# Design review: an antibody Fv against an Immunity protein 40 domain

The target is an Immunity protein 40 domain-containing protein from the Rhizobium/Agrobacterium group.

Target sequence: MQIIWSDKADRILAVGVWLGPERSNWALTKEQVLNAIGELRDADIVILGGDVLSGPDKCFRDTYANWYFEPSTSCIDSDAVLASALKASSYVRNYPDDDAYFVIVTSDA

Starting Fv, numbered sequentially along each chain: VH: QVQLQESGPGLVKPSQTLSLTCSFSGFSLTLSEYKLGWIRQPSGKGLEWLAYIDYDDDTYYNPSLKSRLTISKDTSKNQVSLKITSVTAADTAVYFCAQHKFPKRSYWGQGTLVTVSS VL: DIQMTQSTSSLSASVGDRVTITCRASQRISNRLAWYQQKPGKAVKLLIYYAKYLRSGVPSRFSGSGSGTDYTLTISSLQQEDFATYFCQQDYNGPMTFGQGTKLEIK

Co-folded model of the target and the binder:
């Protein structure tokens, strides 16, 4: 209904669980978020970071674990998409709880 | 819940070293990418960033004050500390501890007043 | 160092007004700009990050816009609780720096 990030980003992320209007985002399983990261990269969308939630669908709890991608002044904007996707997927793959959920923060395409 | 609490001396004499401590909790020290630091506000004036230390233990200082500042982190005590040497009346301010998590999170303590006076 | 300038130090407005607060960076900052609200006796509150994204829990009447060097915070329909001082802040390069603040007062 209302655009959260962009038409493309919202369609990619909407495979996850909607967290309600106060969060205005989706929680994705490890498998879902790894796939979404690839789709966001292919759509030329920079991933600025993400947050980790625990617990079953109706009882999500903040873990306050996170990652972020800070573009450096030496980095060309055209390379930021690839670098942000690599950081995001590395963080998710190395996250110790395979049952965790992930919430993505994107930029404009 | 992210929680930050400043602790300081309240009153410091000129030329002494000001020591501030921030106790923090409510986030993962090993799985969170954070910056913890200090910002001050003299009465009736704007905010001035002093220093931060990040999750990789890299330190960053305001260049105009760098020679007088030392920031350190003790993760076993959940504490971040700031020392300011050779204080003057210009160092009188409310001192805030803050956590910055680019791009979307910034949490601040309530601040502690430090007065530099003879 | 990147200077952040808020050309207006004080604004008077009434409840229900649309208010715009501006911030200018001394160089391009690639949307690495945040907006904060400060009220006396309360912790400083992040409103907007990365120039335009609303922090969770902040009312939708707040919005951010701009790019390059020129950024704005807009309050679409001012409420009683919105009277406060507003700061912009950059974290693009070098030391993070703040604008001088814009105090929003009841008319």
């Amino acid at each position: 209904m209302q655009i959260i990030w962009s038409d493309k980003a919202d369609r990619i992320l909407a495979v996850g669980v909607w967290l309600g209007p106060e969060r205005s985002n989706w929680a994705l399983t490890k498998e879902q978020v790894l796939n979404a990261i690839g789709e966001l990269r292919d759509a030329d969308i920079v991933i600025l970071g993400g947050d980790v939630l625990s617990g079953p669908d109706k009882c999500f709890r903040d873990t306050y674990a996170n990652w972020y991608f800070e573009p450096s002044t030496s980095c060309i904007d055209s390379d930021a998409v690839l670098a942000s996707a690599l950081k995001a997927s590395s963080y998710v793959r190395n996250y110790p709880d395979d049952d965790a959920y992930f919430v993505i923060v994107t930029s404009d395409a | 819940q992210v929680q930050l609490q400043e602790s300081g001396p309240g009153l410091v004499k000129p030329s002494q070293t000001l020591s501030l401590t921030c106790s923090f909790s409510g986030f993962s020290l090993t799985l969170s990418e954070y910056k913890l630091g200090w910002i001050r506000q003299p009465s009736g004036k704007g905010l001035e960033w002093l220093a931060y230390i990040d999750y990789d233990d890299d330190t960053y200082y305001n260049p105009s004050l760098k020679s007088r500042l030392t920031i350190s982190k003790d993760t076993s005590k959940n504490q971040v500390s700031l020392k300011i040497t050779s204080v003057t009346a210009a160092d009188t301010a409310v001192y805030f501890c803050a956590q910055h998590k680019f791009p979307k999170r910034s949490y601040w303590g309530q601040g502690t007043l430090v007065t530099v006076s003879s | 160092d990147i200077q952040m300038t808020q050309s207006t130090s004080s604004l008077s407005a009434s409840v229900g007004d649309r208010v715009t607060i501006t911030c200018r960076a001394s160089q391009r900052i690639s949307n690495r700009l945040a907006w904060y609200q400060q009220k006396p006796g309360k912790a400083v509150k992040l409103l907007i990050y990365y120039a335009k994204y609303l922090r969770s829990g902040v009312p939708s009447r707040f919005s951010g816009s701009g790019s390059g060097t020129d950024y704005t915070l807009t309050i679409s329909s001012l409420q009683q609780e919105d009277f406060a001082t507003y700061f912009c802040q950059q974290d693009y390069n070098g030391p993070m720096t703040f604008g001088q603040g814009t105090k929003l007062e009841i008319k």

All structures and binding outcomes here are computed predictions, and none has been checked by experiment.

## 1. VH Glu33Phe

VH Glu33Phe is expected to weaken binding greatly. In CDR-H1, Glu33 lies against target Trp67 and Tyr68, hydrogen-bonds to the Tyr68 backbone and forms a salt bridge with Lys87. Phenylalanine is bulkier and can make neither polar contact, which may be why the mutant cannot be placed reliably on the target.

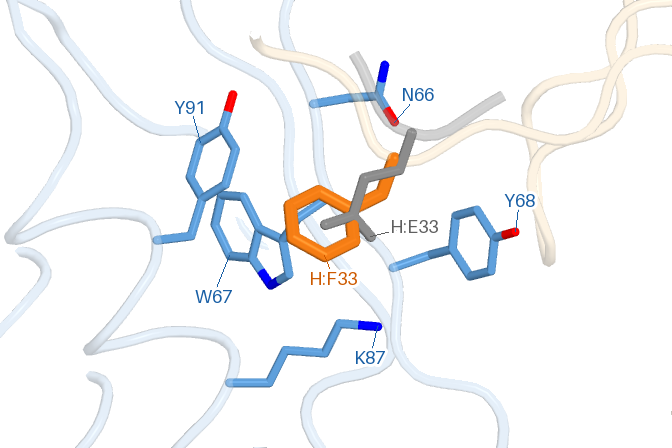
VH Glu33Phe, with the old side chain in gray, the new one in orange, and target residues including Trp67, Tyr68 and Lys87 in blue. In every panel, a dashed line is a polar contact in that particular model; the text counts only contacts that most of the models share.

## 2. VH Gly26Phe + VH Arg105Tyr

After VH Gly26Phe + VH Arg105Tyr, the predicted affinity is far lower. Gly26 only grazes target Tyr64, whereas Arg105 in CDR-H3 pairs with target Asp51. The mutant has no dependable bound model, and the lost charge, the added bulk or both could be responsible.

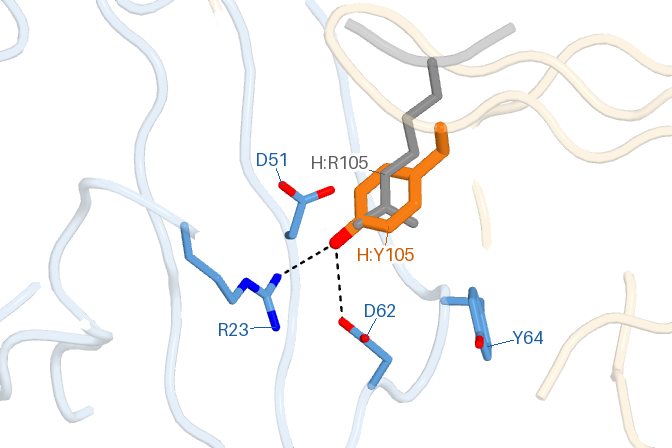
VH Arg105Tyr beside target Arg23, Asp51, Asp62 and Tyr64.

## 3. VL Tyr50Lys

For VL Tyr50Lys, the computed result is much weaker binding. Tyr50 in CDR-L2 rests on target Leu48. A flexible, charged lysine probably covers that hydrophobic side chain less well than a ring does, though the mutant's placement is too uncertain to confirm this.

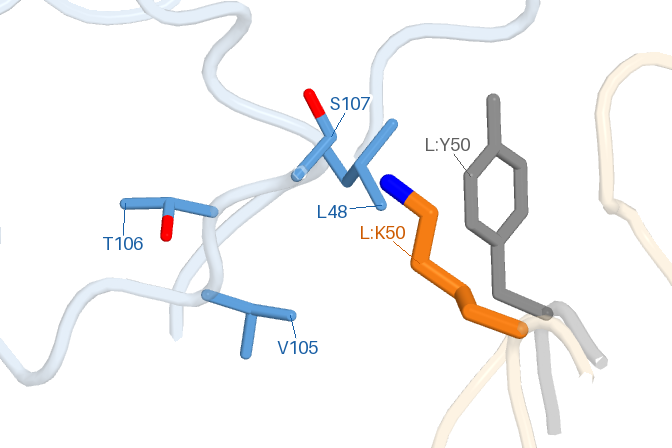
VL Tyr50Lys, laid onto the earlier design's pose, near target Leu48, Val105 and Ser107.

## 4. VL Tyr50Arg

The modeled grip of the VL Tyr50Arg mutant loosens sharply, again without a trustworthy bound arrangement. Arginine's flat guanidinium group can sometimes stand in for a ring, but both substitutions suggest that a positive charge is a poor partner for target Leu48.

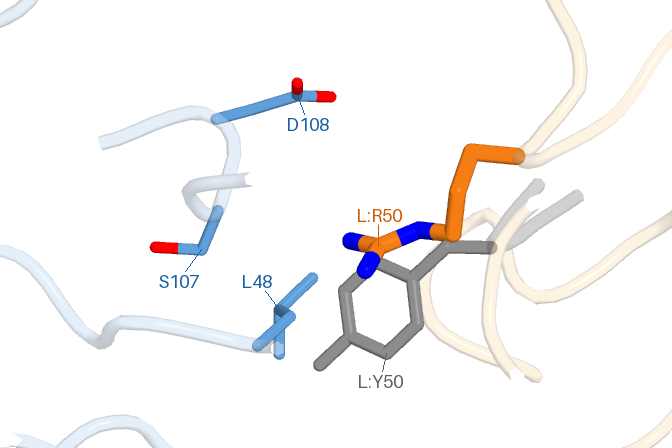
VL Tyr50Arg with target Leu48, Ser107 and Asp108.

## 5. VH Ser32Ile

VH Ser32Ile is expected to reduce binding severely. Ser32 hydrogen-bonds to target Asn66. Isoleucine lacks the hydroxyl and may crowd the loop where it meets the target, but its contacts cannot be assigned with confidence.

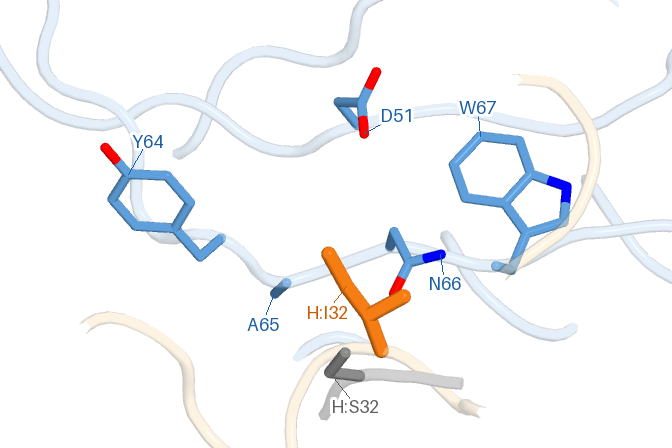
VH Ser32Ile, superposed on the earlier design's pose, near target Tyr64, Ala65 and Asn66.

## 6. VL Tyr53Val

After VL Tyr53Val, the predicted affinity is much higher, making this the best design so far. Tyr53 lies against target Trp5 and hydrogen-bonds to Asp108, while valine makes no persistent contact. Elsewhere, VH Lys101 gains a hydrogen bond to target Asn66. The smaller residue may let the Fv seat better, but the contacts alone do not explain so large a gain.

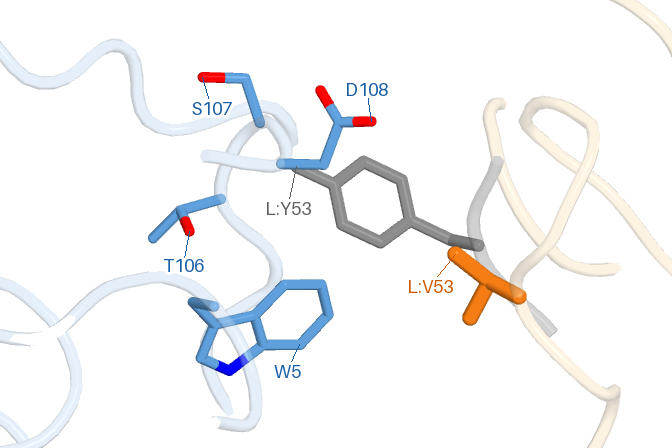
VL Tyr53Val beside target Trp5, Ser107 and Asp108.

## 7. VH Leu31Ser

Much weaker binding is computed for VH Leu31Ser, made on the design carrying VL Val53. Leu31 bonds through its backbone to target Asn66 and Tyr91, and its side chain nestles against Tyr95 and Pro96. No convincing complex emerges with serine, which is probably too small and polar to cover those rings.

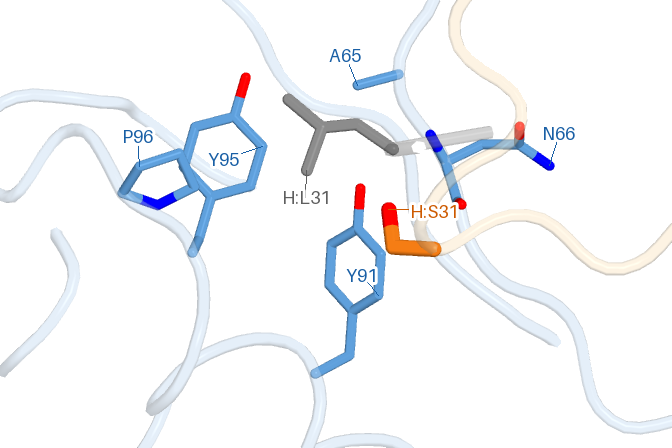
VH Leu31Ser, laid onto the earlier design's pose, with target Asn66, Tyr91, Tyr95 and Pro96.

## 8. VH Glu33Leu + VH Phe102Leu

With VH Glu33Leu + VH Phe102Leu, the predicted grip loosens greatly. Leucine cannot reproduce the polar bonds from Glu33 to target Lys87 and the Tyr68 backbone. Nor does it offer the broad ring with which Phe102 meets target Leu48 and the stretch from Tyr68 to Pro71. The bound geometry is uncertain, and neither change can be blamed alone.

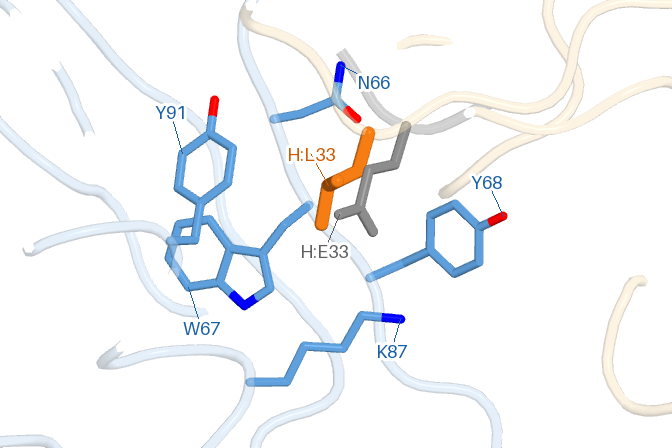
VH Glu33Leu near target Trp67, Tyr68 and Lys87.

## 9. VH Glu33Gln + VH Lys101Gly

VH Glu33Gln + VH Lys101Gly is expected to improve binding, and both changes join VL Val53 in the best design so far. Glutamine preserves glutamate's contacts with target Asn66, Trp67 and Tyr68, and replaces the salt bridge to Lys87 with a hydrogen bond. A negative charge therefore seems dispensable here.

Glycine gives up the hydrogen bonds from Lys101 to target Asn66 and the Tyr64 backbone. VH Arg105 now lies against target Tyr64 and bonds to the backbone of Tyr64 and Ala65, suggesting that removing the lysine makes room for it. The separate effects of the two changes are unknown.

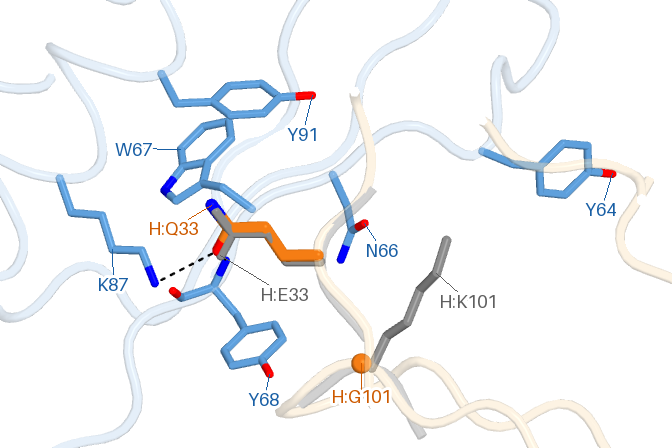
VH Glu33Gln + VH Lys101Gly with target Tyr64, Asn66, Tyr68 and Lys87.

## 10. VL Val53Arg

After VL Val53Arg, the computed affinity is higher, and the arginine is carried forward. By this stage Val53 touches target Trp5. Arginine keeps that contact and adds a salt bridge to Asp108 and a hydrogen bond to the Ile4 backbone. Its reach and charge appear to outweigh a lost contact between VL Tyr50 and target Ser107.

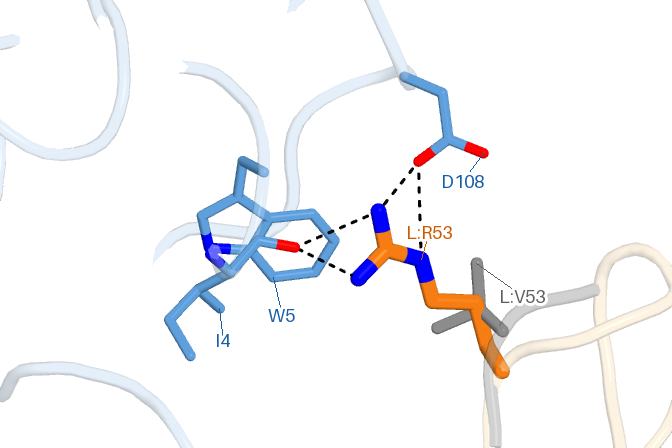
VL Val53Arg beside target Ile4, Trp5 and Asp108.

## 11. VH Arg105Ser

The prediction for VH Arg105Ser is far weaker binding. Arg105 pairs with target Asp51, bonds to the backbone of Tyr64 and Ala65, and lies along Tyr64 and Asn66. Serine holds none of these steadily, presumably because it is short and uncharged.

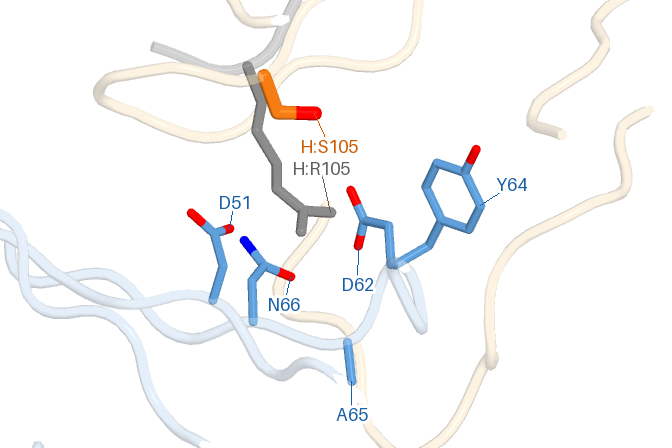
VH Arg105Ser with target Asp51, Tyr64, Ala65 and Asn66.

## 12. VH Leu31Ser + VH Gln33Phe

The grip of the VH Leu31Ser + VH Gln33Phe mutant is predicted to loosen drastically, leaving no well-defined complex. The changes remove both the leucine that covers target Tyr95 and Pro96 and the amide that bonds to Tyr68 and Lys87. Each replacement also fares badly alone in an earlier design, so both probably contribute.

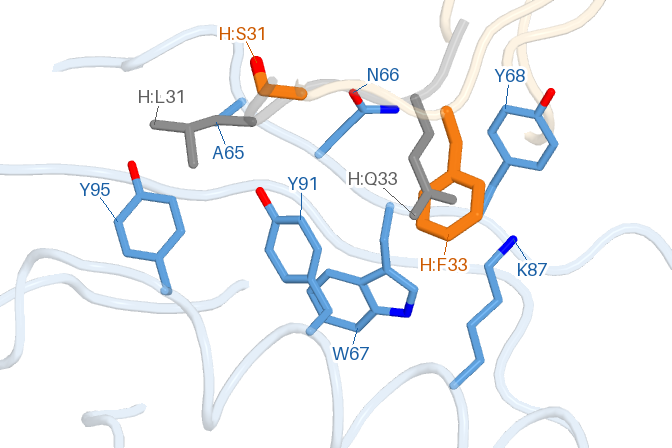
VH Leu31Ser + VH Gln33Phe, superposed on the earlier design's pose, near target Asn66, Tyr68, Lys87 and Tyr95.

## 13. VH Leu31Asp + VL Arg32Ser

VH Leu31Asp + VL Arg32Ser is expected to weaken binding greatly. Asp31 retains the backbone hydrogen bonds and touches target Ala65 and Tyr95, but loses Pro96 and puts a charge on a largely nonpolar patch. VL Ser32 forfeits the salt bridge to target Glu70 and merely brushes Pro71. VH Phe102 also loses contact with target Phe69. Either change could account for much of the decline.

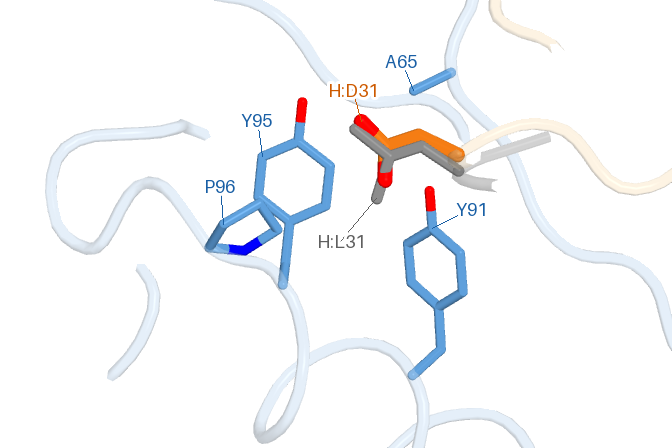
VH Leu31Asp beside target Ala65, Tyr91, Tyr95 and Pro96.

## 14. VH Arg105Thr

After VH Arg105Thr, the predicted affinity is lower. Threonine only skims target Asn66, losing the bonds to Asp51, Tyr64 and Ala65. Meanwhile, VH Lys35 gains contact with target Tyr68, and VL Asp91 no longer sits close to the like charge of target Glu70. These shifts may explain why the penalty is milder than with serine.

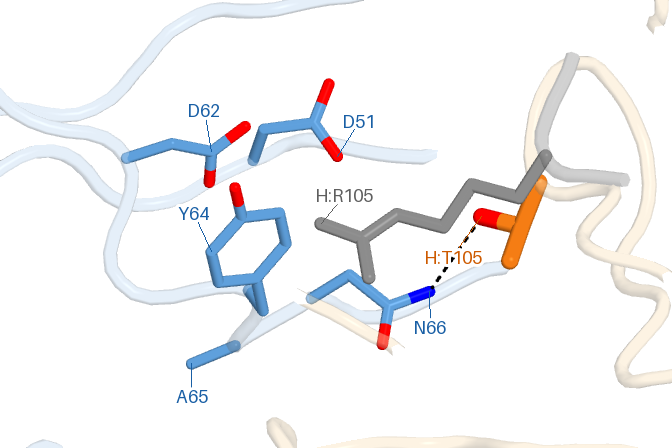
VH Arg105Thr near target Asp51, Tyr64, Ala65 and Asn66.

## 15. VH Gln33Thr

Computed binding is much weaker for VH Gln33Thr. Threonine keeps the backbone bonds to target Asn66 and the packing against Trp67 and Tyr68, but seems too short to bond to Lys87 or the Tyr68 backbone. VH Phe102 also loses its contact with target Phe69. Being polar is apparently not enough at this position.

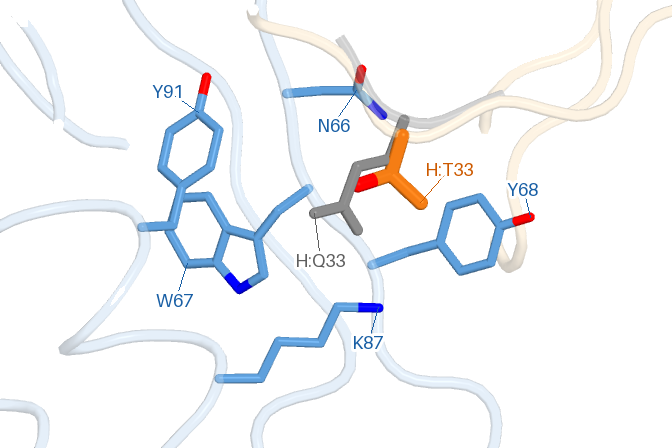
VH Gln33Thr with target Asn66, Trp67, Tyr68 and Lys87.

## 16. VH Gln33Leu + VL Tyr92Leu

The modeled grip of the VH Gln33Leu + VL Tyr92Leu mutant loosens. Leu33 still packs against target Trp67 and Tyr68 and holds Asn66 through its backbone, but the side-chain hydrogen bonds are gone. VL Tyr92 has only a glancing contact with target Thr73 to lose, so the VH change is the likelier cause, although it is not isolated. The contacts do not clearly explain why this mutant suffers less than VH Gln33Thr.

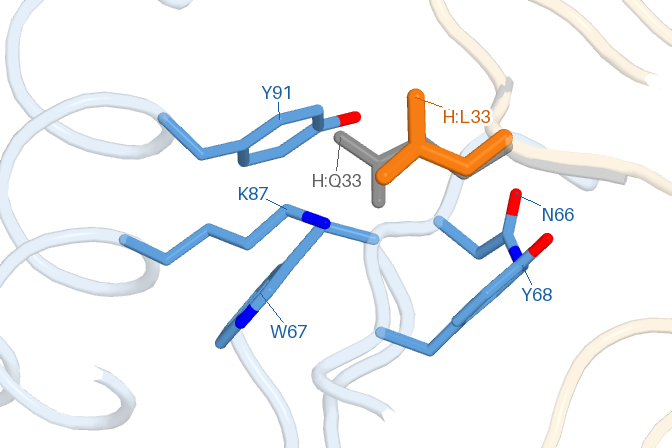
VH Gln33Leu beside target Asn66, Trp67, Tyr68 and Lys87.

## The best design and what the target wants

The best design overall carries VH Glu33Gln + VH Lys101Gly + VL Tyr53Arg. It is predicted to bind far better than the start, with a confidently modeled interface.

Final sequences: VH: QVQLQESGPGLVKPSQTLSLTCSFSGFSLTLSQYKLGWIRQPSGKGLEWLAYIDYDDDTYYNPSLKSRLTISKDTSKNQVSLKITSVTAADTAVYFCAQHGFPKRSYWGQGTLVTVSS VL: DIQMTQSTSSLSASVGDRVTITCRASQRISNRLAWYQQKPGKAVKLLIYYAKRLRSGVPSRFSGSGSGTDYTLTISSLQQEDFATYFCQQDYNGPMTFGQGTKLEIK

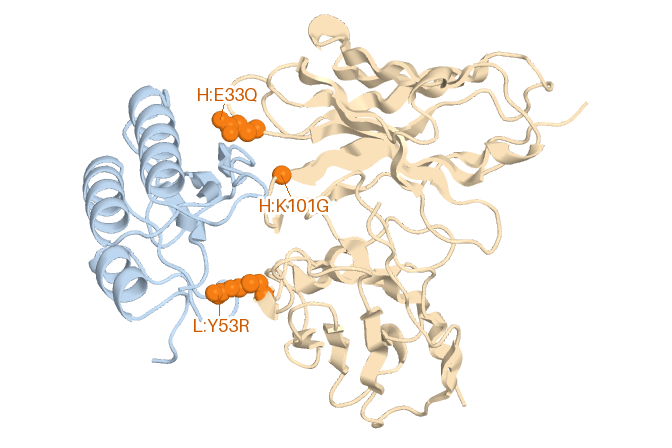
The whole final complex, with the target in pale blue, the Fv in pale orange and the side chains that differ from the start as orange spheres.

The predictions favor a binder that follows the target segment from Tyr64 to Pro71, with CDR-H1 bonded backbone to backbone at Asn66. VH position 33 does best with a side chain long and polar enough to bond to target Lys87 and the Tyr68 backbone, as glutamine and glutamate do. Nonpolar cover comes from VH Leu31 on target Tyr95 and Pro96, and from VH Phe102 and Pro103 around target Leu48.

They also favor positive charges placed opposite the target's acids: VH Lys104 and Arg105 at Asp51, VH Lys35 and VL Arg32 at Glu70, and VL Arg53 at Asp108. Of these, only VH Arg105 and VL Arg53 are supported by single changes. Glycine at VH 101 may help by leaving space for Arg105.

The predictions argue against small polar or acidic residues at VH 31, isoleucine in place of VH Ser32, short or hydrophobic residues at VH 33, and shortening VH Arg105. They also disfavor lysine or arginine in place of VL Tyr50, although that tyrosine is not among the final model's steady contacts.